A nanobody against an archaeal Lrp/AsnC family regulator: side chains at the interface

The target is a transcriptional regulator of the Lrp/AsnC family from Euryarchaeota, and the sequence shown may be only one domain of it. The binder is a nanobody, a single antibody domain that meets its target mainly through three loops, CDR1 to CDR3. No binding was measured; every structure and outcome here was computed by a structure prediction model.

Target sequence: MNEKDEYIIEKLLNNAKTPKTEIAKELGITEAAVRKRIKQMEDKGIILGYRAIVDWRKINRMNAFTGLDVNPENLLEVLNTLKEIEEVKAAYLTSGDHDILVEMICKDVDQLEEIHKRLAELPGVKRVCPSIVVSIAELK

Starting nanobody: QVQLQESGGGLVQAGGSLRLSCAVSGIDVEFNVMYWYRQAPGKQRELVAIIWPLGRTYYADSAKGRFTISRDNTKNTVYLQMDNLKPEDTAVYYCNALTPRGVYWGQGTQVTVSS

Here is the predicted structure of the unmutated complex.
Amino acid sequence: MNEKDEYIIEKLLNNAKTPKTEIAKELGITEAAVRKRIKQMEDKGIILGYRAIVDWRKINRMNAFTGLDVNPENLLEVLNTLKEIEEVKAAYLTSGDHDILVEMICKDVDQLEEIHKRLAELPGVKRVCPSIVVSIAELK
Amino acid sequence: QVQLQESGGGLVQAGGSLRLSCAVSGIDVEFNVMYWYRQAPGKQRELVAIIWPLGRTYYADSAKGRFTISRDNTKNTVYLQMDNLKPEDTAVYYCNALTPRGVYWGQGTQVTVSS
Repeated sequence: MNEKDEYIIEKLLNNAKTPKTEIAKELGITEAAVRKRIKQMEDKGIILGYRAIVDWRKINRMNAFTGLDVNPENLLEVLNTLKEIEEVKAAYLTSGDHDILVEMICKDVDQLEEIHKRLAELPGVKRVCPSIVVSIAELK
Repeated sequence: QVQLQESGGGLVQAGGSLRLSCAVSGIDVEFNVMYWYRQAPGKQRELVAIIWPLGRTYYADSAKGRFTISRDNTKNTVYLQMDNLKPEDTAVYYCNALTPRGVYWGQGTQVTVSS
């Protein structure tokens, strides 16, 4: 990955809707070259996707980041279960306090608690530690 | 496309050693969780070992002290060194990768340990 690709990633980090023509002008290359570089980074899995960042409370939804502590032998089975849950939007394998950090968007607290109960009952899940987003204090 | 190809299996006498290799293309072994599983005839597939991107390893009880998982990022290859092999280690050994885009399996390599 070279300096132009890193520049493109930085621009998209700050605003994913930044016009490709603007990026192309700043780099001194064509818009087609910018689109090609972005496509290559998507194909290589460097850019995994795009999502809007939403204040879910304003549309009557709940957002939680739930930590899971799991027995390593059950890791794939737990991840397969998370894949089947539509409300799970991402699962991060983390180092530190938890083994998995799960990002969820639920319709209400009852749905969130139902999912947490299901996860706590899975073989190998030792702890389920919810963190419900109550406000977005900073967004850059 | 992601491909995993195991090799290094074969017939070995009890007490012997084998080194399995998993050559990977389409993803980097450095940045993904890599696994070895095995499946003996008539049994469920079971975990053998895991290696995480930052180098943490895990071994199932049946493998501890005898097997070592490792990787070579330059060759994009994961290894399973198997020492002091026993007849109960006879199985097809599978390499597996956990990635953000899916879980990928190799075709497996047969290990047969005779007494």

Residues are numbered sequentially along each chain. In the starting model, the nanobody sat on a largely greasy patch of helix on the target. Its Y35, Y37 and L98 lay against target L76, L98 also reached L79, and W52 covered L75. Around them, I50 and Y58 met P72, while L47 and Y58 rested on E73, to which Y58 also hydrogen-bonded. R56 formed a salt bridge with D99 on a target strand. In CDR3, P100 touched L48, and the R101 side chain hydrogen-bonded to the backbone of E42 and I47.

The first variant combined R56L in CDR2 with N96F in CDR3. As a result of R56L and N96F, predicted affinity decreased greatly, and the starting design remained the current lead. R56 had paired with target D99, while N96 had made only light contact with L76. The model could not place the variant with confidence, so its new contacts cannot be read. Leucine carries no charge to pair with an aspartate, which may explain part of the loss, though the two swaps were not separated.

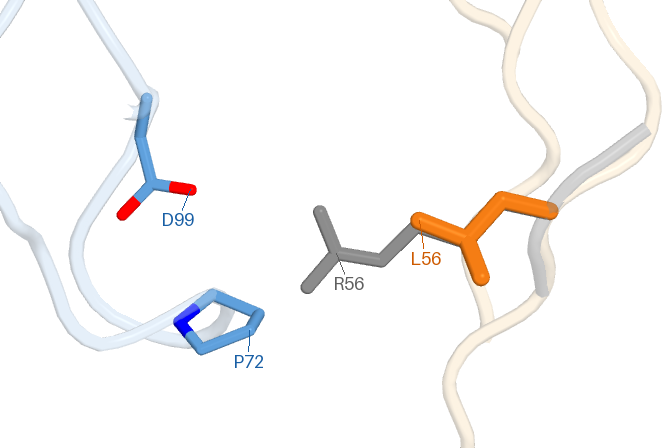
R56L in the CDR2 loop, laid onto the earlier design's pose, with the old side chain in gray, the new one in orange and target residues P72 and D99 in blue. Dashes in these pictures mark polar contacts in a single prediction; the text counts only contacts that most of the models share.

The second variant carried V33I in CDR1 and W52F in CDR2. Together, V33I and W52F seemed to diminish predicted affinity severely, so the lead was unchanged. W52 had covered target L75, and V33 had lightly touched L93. Again no reliable placement emerged. Phenylalanine is smaller than tryptophan and may have covered L75 less well, but the share of each swap is unknown.

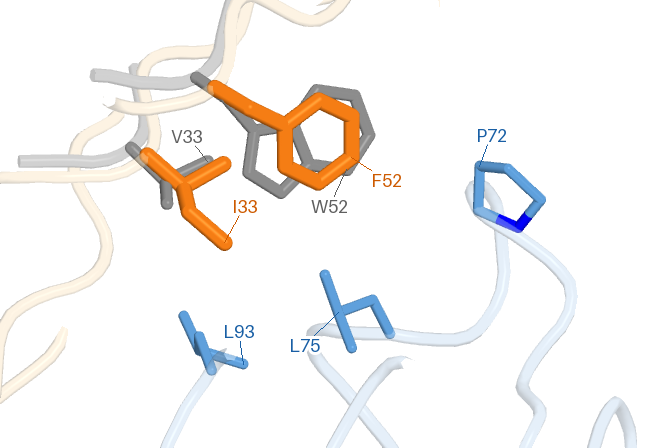
V33I and W52F, drawn with target residues P72, L75 and L93.

The third variant changed one residue, V33P. With V33P in place, predicted target binding was diminished, and the lead stayed as it was. P33 kept the same light touch on target L93, but I50 in CDR2 no longer rested on P72. Proline is unusually rigid, so it may have disturbed the loop's shape, although the contacts alone do not establish this.

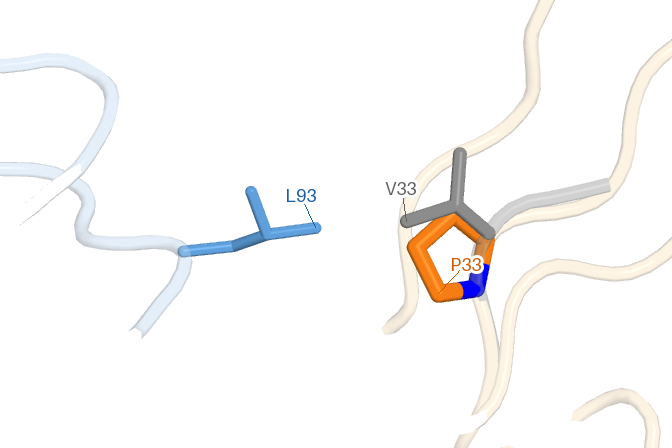
V33P in CDR1, drawn with target residue L93.

The fourth variant was L98F, in CDR3. For binding to the target, L98F was predicted to be beneficial, and it became the current lead. L98 had rested on L76 and L79; F98 kept both and extended to N80 and K83. The side chain of R101 lost its hydrogen bond to the backbone of E42. The larger aromatic ring probably covered more of the helix, outweighing that loss.

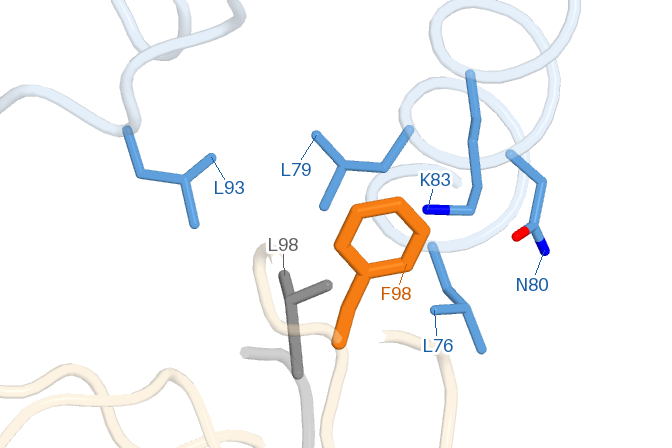
L98F in CDR3, drawn with target residues L76, L79, N80, K83 and L93.

The fifth variant made two CDR3 swaps, F98I and R101M. As a result, predicted affinity decreased greatly, and the lead with F98 and R101 was retained. I98 still met L76 and L79 but gave up N80 and K83. M101 lost the hydrogen bond that R101 had made to the backbone of D43, and only brushed G45. Y35 and W52 also came away from L76 and L75. Methionine cannot replace arginine's hydrogen bonding, a likely contributor alongside the smaller residue at 98.

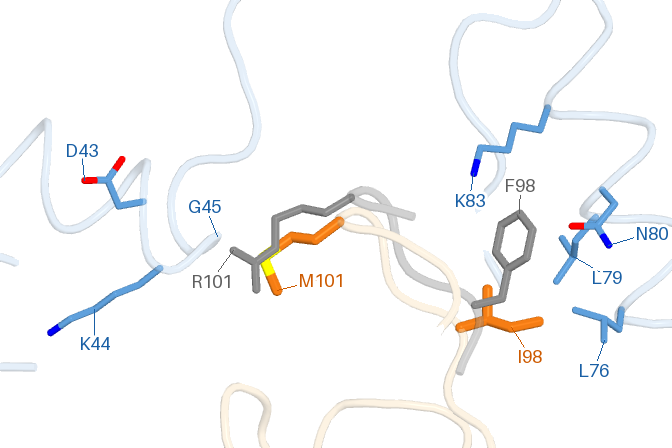
F98I and R101M, drawn with target residues D43, K44, G45, L76, L79, N80 and K83.

The sixth variant joined Y35R in CDR1 to F98L in CDR3. This pair seemed to diminish predicted affinity by a large margin, leaving the lead in place. Y35 had rested on target L76, and F98 had spanned L76, L79, N80 and K83. The variant's pose was too uncertain to show what replaced those contacts. A charged arginine is probably a poor neighbour for leucine, though restoring L98 may also have contributed.

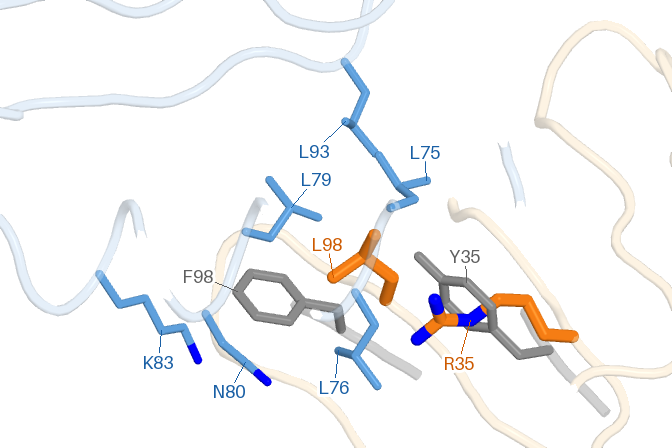
Y35R and F98L, drawn with target residues L75, L76, L79, N80, K83 and L93.

The seventh variant paired Y58L in CDR2 with F98L. In this double mutant, predicted target binding was greatly diminished, and the lead did not change. Y58 had lain against P72 and E73 and hydrogen-bonded to E73. Leucine cannot form that side-chain hydrogen bond, a plausible cost on top of the smaller residue at 98. With no dependable pose, the contributions cannot be divided.

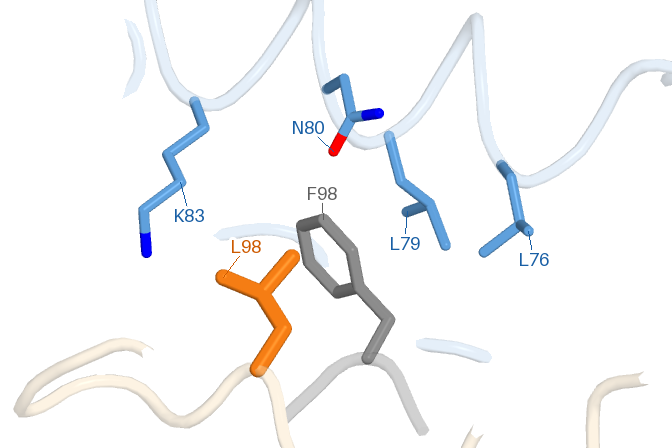
F98L in CDR3, drawn with target residues L76, L79, N80 and K83.

The eighth variant held Y35F in CDR1 and T57I in CDR2. For binding to the target, the pair was predicted to be beneficial, and both swaps were carried forward in a new lead. Y35 had met L76; F35 met both L75 and L76. Residue 57 had no steady contact with the target before or after, while V103 gained a contact with K83. Losing tyrosine's polar hydroxyl may suit the leucines, but the variant does not show which swap mattered.

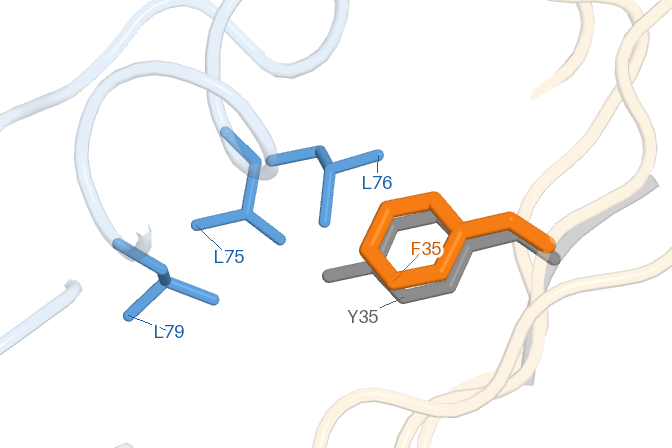
Y35F in CDR1, drawn with target residues L75, L76 and L79.

The ninth variant introduced N96K and P100R, both in CDR3. As a result of these swaps, predicted affinity decreased greatly, and the lead was kept. N96 had rested on target L76 and P100 on L48. No trustworthy pose was found. Both new side chains are long and positively charged, which probably suits neither leucine, but their effects remain entangled.

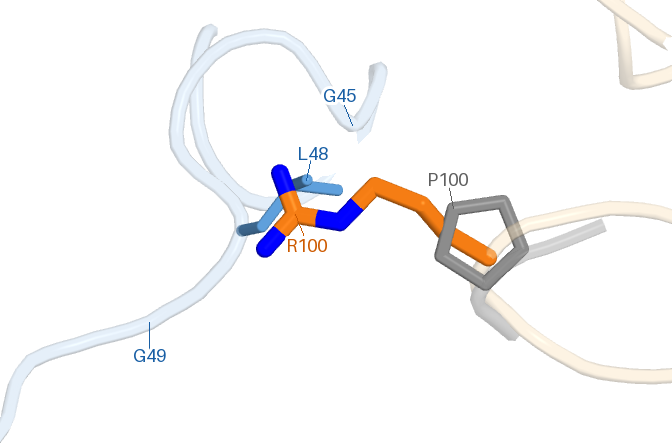
P100R in CDR3, laid onto the earlier design's pose, with target residues G45, L48 and G49.

The tenth variant combined F35H in CDR1 with Y58L in CDR2. The two together seemed to diminish predicted affinity strongly, and the lead stood. F35 had covered L75 and L76, while Y58 had held P72 and E73, including a hydrogen bond to E73. The model gave no secure placement. Histidine is more polar than phenylalanine and may fit the leucines less well; the loss of tyrosine at 58 is an equally open explanation.

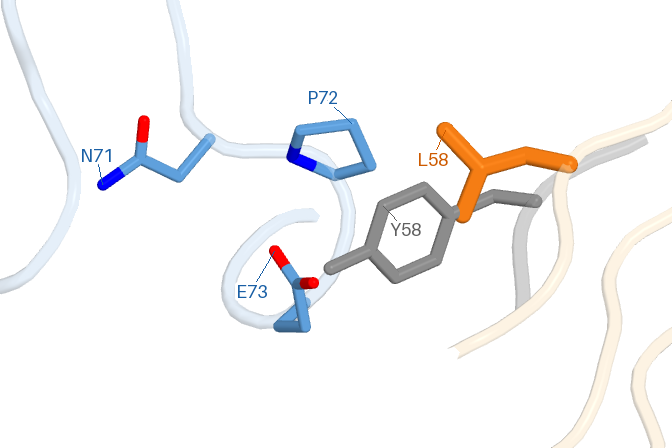
Y58L in CDR2, drawn with target residues N71, P72 and E73.

The eleventh variant carried F98H and R101K in CDR3. In this mutant, predicted target binding was diminished, so neither swap was kept. H98 retained L76 and L79 but lost N80 and K83. K101 made only slight contact with G45, without R101's hydrogen bonds to the backbone of E42 and I47. Lysine kept the positive charge, so charge alone does not appear to account for arginine's role.

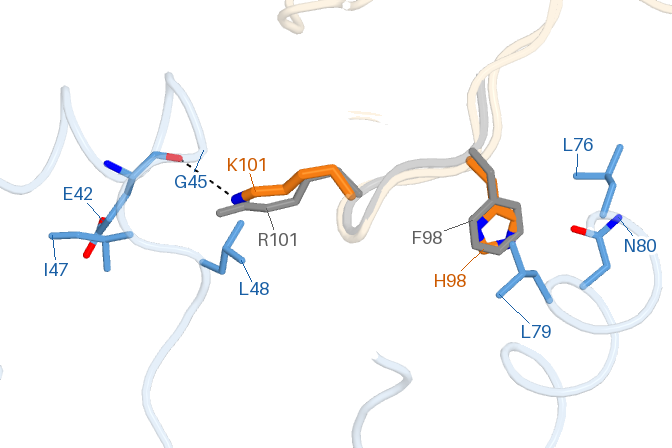
F98H and R101K, drawn with target residues E42, G45, I47, L48, L76, L79 and N80.

The twelfth variant had Y58K in CDR2 and F98Y in CDR3. For binding to the target, this combination was predicted to be strongly detrimental, and the lead remained. K58 still touched P72 but lost E73 altogether, despite their opposite charges. Y98 met L76, L79 and K83 and gained a hydrogen bond to the backbone of L79, but lost N80. N96 and V103 also lost L76 and K83. Lysine lacks tyrosine's aromatic ring, which may matter at 58, though the swaps were not isolated.

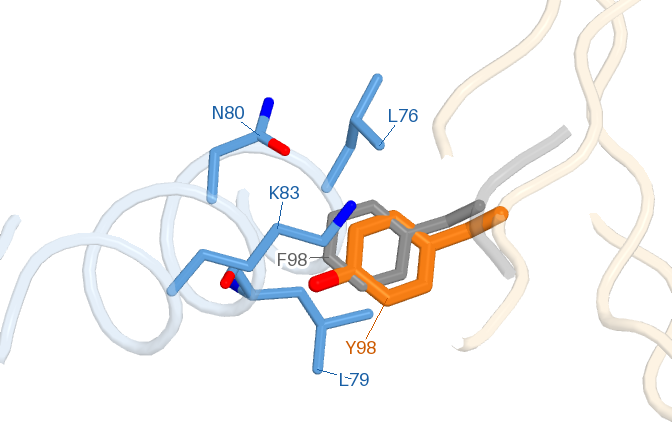
F98Y in CDR3, drawn with target residues L76, L79, N80 and K83.

The thirteenth variant combined V33L in CDR1 with V103D in CDR3. As a result of V33L and V103D, predicted affinity increased, and both entered the current lead. V33 had met L93; L33 reached L75 as well. D103 exchanged V103's contact with K83 for a hydrogen bond to N80, while F35 gave up L75 and kept L76. Leucine's greater length probably helped it span two target leucines, but credit cannot be assigned to either swap alone.

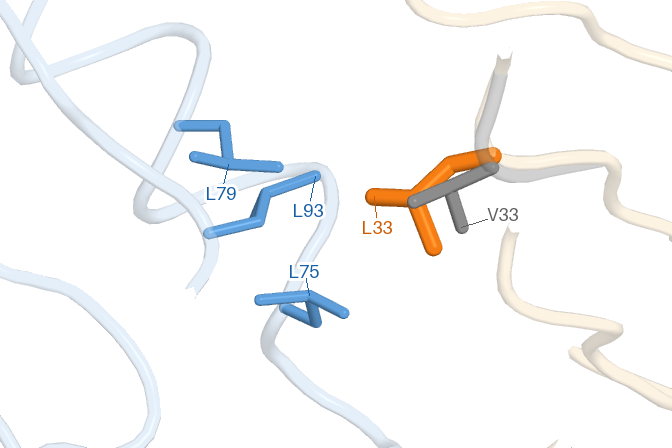
V33L in CDR1, drawn with target residues L75, L79 and L93.

The fourteenth variant made N96Q and F98I in CDR3. These swaps seemed to diminish predicted affinity, and the lead was unaltered. Q96 kept N96's contact with L76. I98 kept L76 and L79 but lost K83, and F35 came away from L76. D103 gained a salt bridge with K83, which evidently did not compensate in the model. The loss of aromatic bulk at 98 is a likely factor.

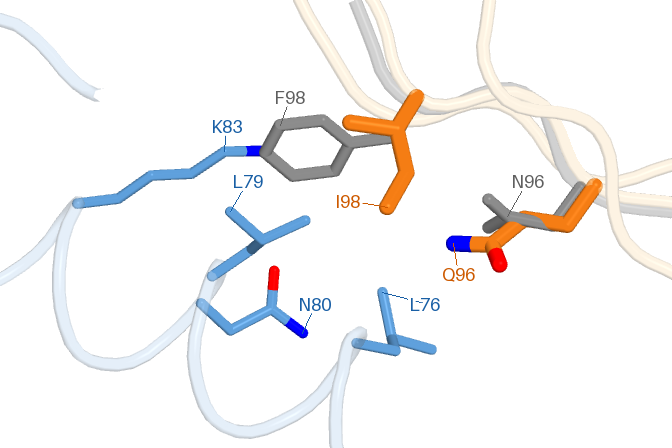
N96Q and F98I, drawn with target residues L76, L79, N80 and K83.

The fifteenth variant carried Y58R in CDR2 and D103M in CDR3. In this double mutant, predicted target binding was greatly diminished, and the lead was retained. R58 touched P72 but lost both the contact and the hydrogen bond to E73. M103 moved onto L76, giving up D103's hydrogen bond to N80, while L47 gained P72. Methionine cannot supply aspartate's hydrogen bond, one possible cost among several.

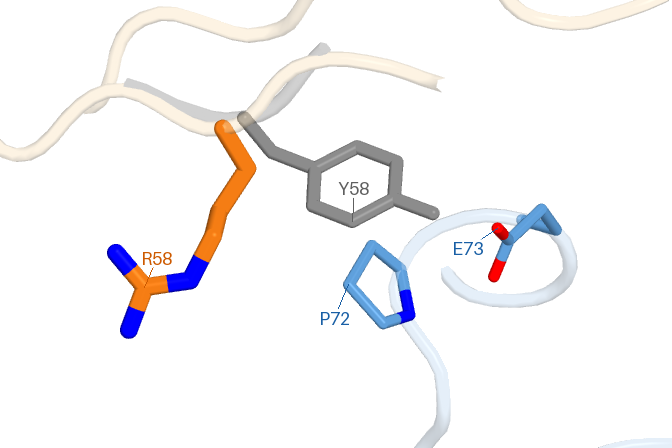
Y58R in CDR2, drawn with target residues P72 and E73.

The best design overall was therefore the lead from the thirteenth variant, carrying V33L, Y35F, T57I, L98F and V103D. It was predicted to bind far better than the starting design, with a confidently modelled interface.

Final nanobody: QVQLQESGGGLVQAGGSLRLSCAVSGIDVEFNLMFWYRQAPGKQRELVAIIWPLGRIYYADSAKGRFTISRDNTKNTVYLQMDNLKPEDTAVYYCNAFTPRGDYWGQGTQVTVSS

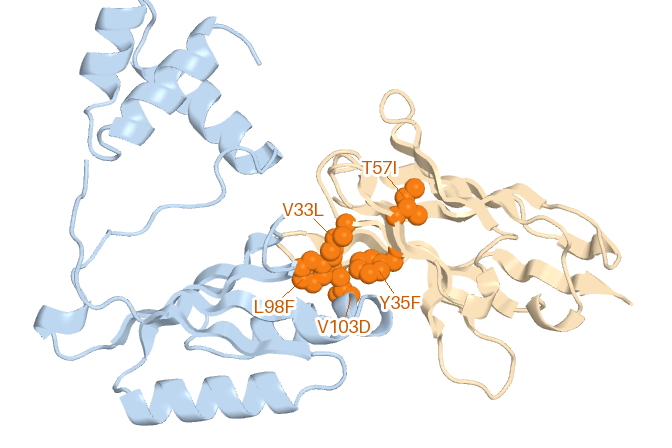
The whole final complex, with the target in pale blue, the binder in pale orange and the side chains that differ from the start as orange spheres.

For this target, the predictions favor a binder with a greasy, aromatic centre and a few well-placed polar contacts at its edges. The target's L75, L76 and L79 want broad nonpolar cover. Phenylalanine at 98 has the clearest support: it improved on leucine by itself, and isoleucine, leucine, histidine and tyrosine all appeared in weaker variants, though always with a second swap. Phenylalanine at 35 and leucine at 33 belong to the best design, but neither was tested alone. Proline at 33 was, and it is best avoided.

Around that centre, tyrosine at 58 is favored for meeting both P72 and E73; leucine, lysine and arginine there all accompanied large predicted losses. Arginine at 101 suits the exposed backbone near E42 and D43 better than methionine or lysine appeared to, although position 98 changed each time. Keeping R56 opposite D99, W52 over L75 and P100 against L48 is also prudent, since the variants that altered them fared much worse, again in pairs. Aspartate at 103 can reach N80, but its separate value is unproven. The main things to avoid are charged side chains facing the leucines and smaller or more polar replacements for F98.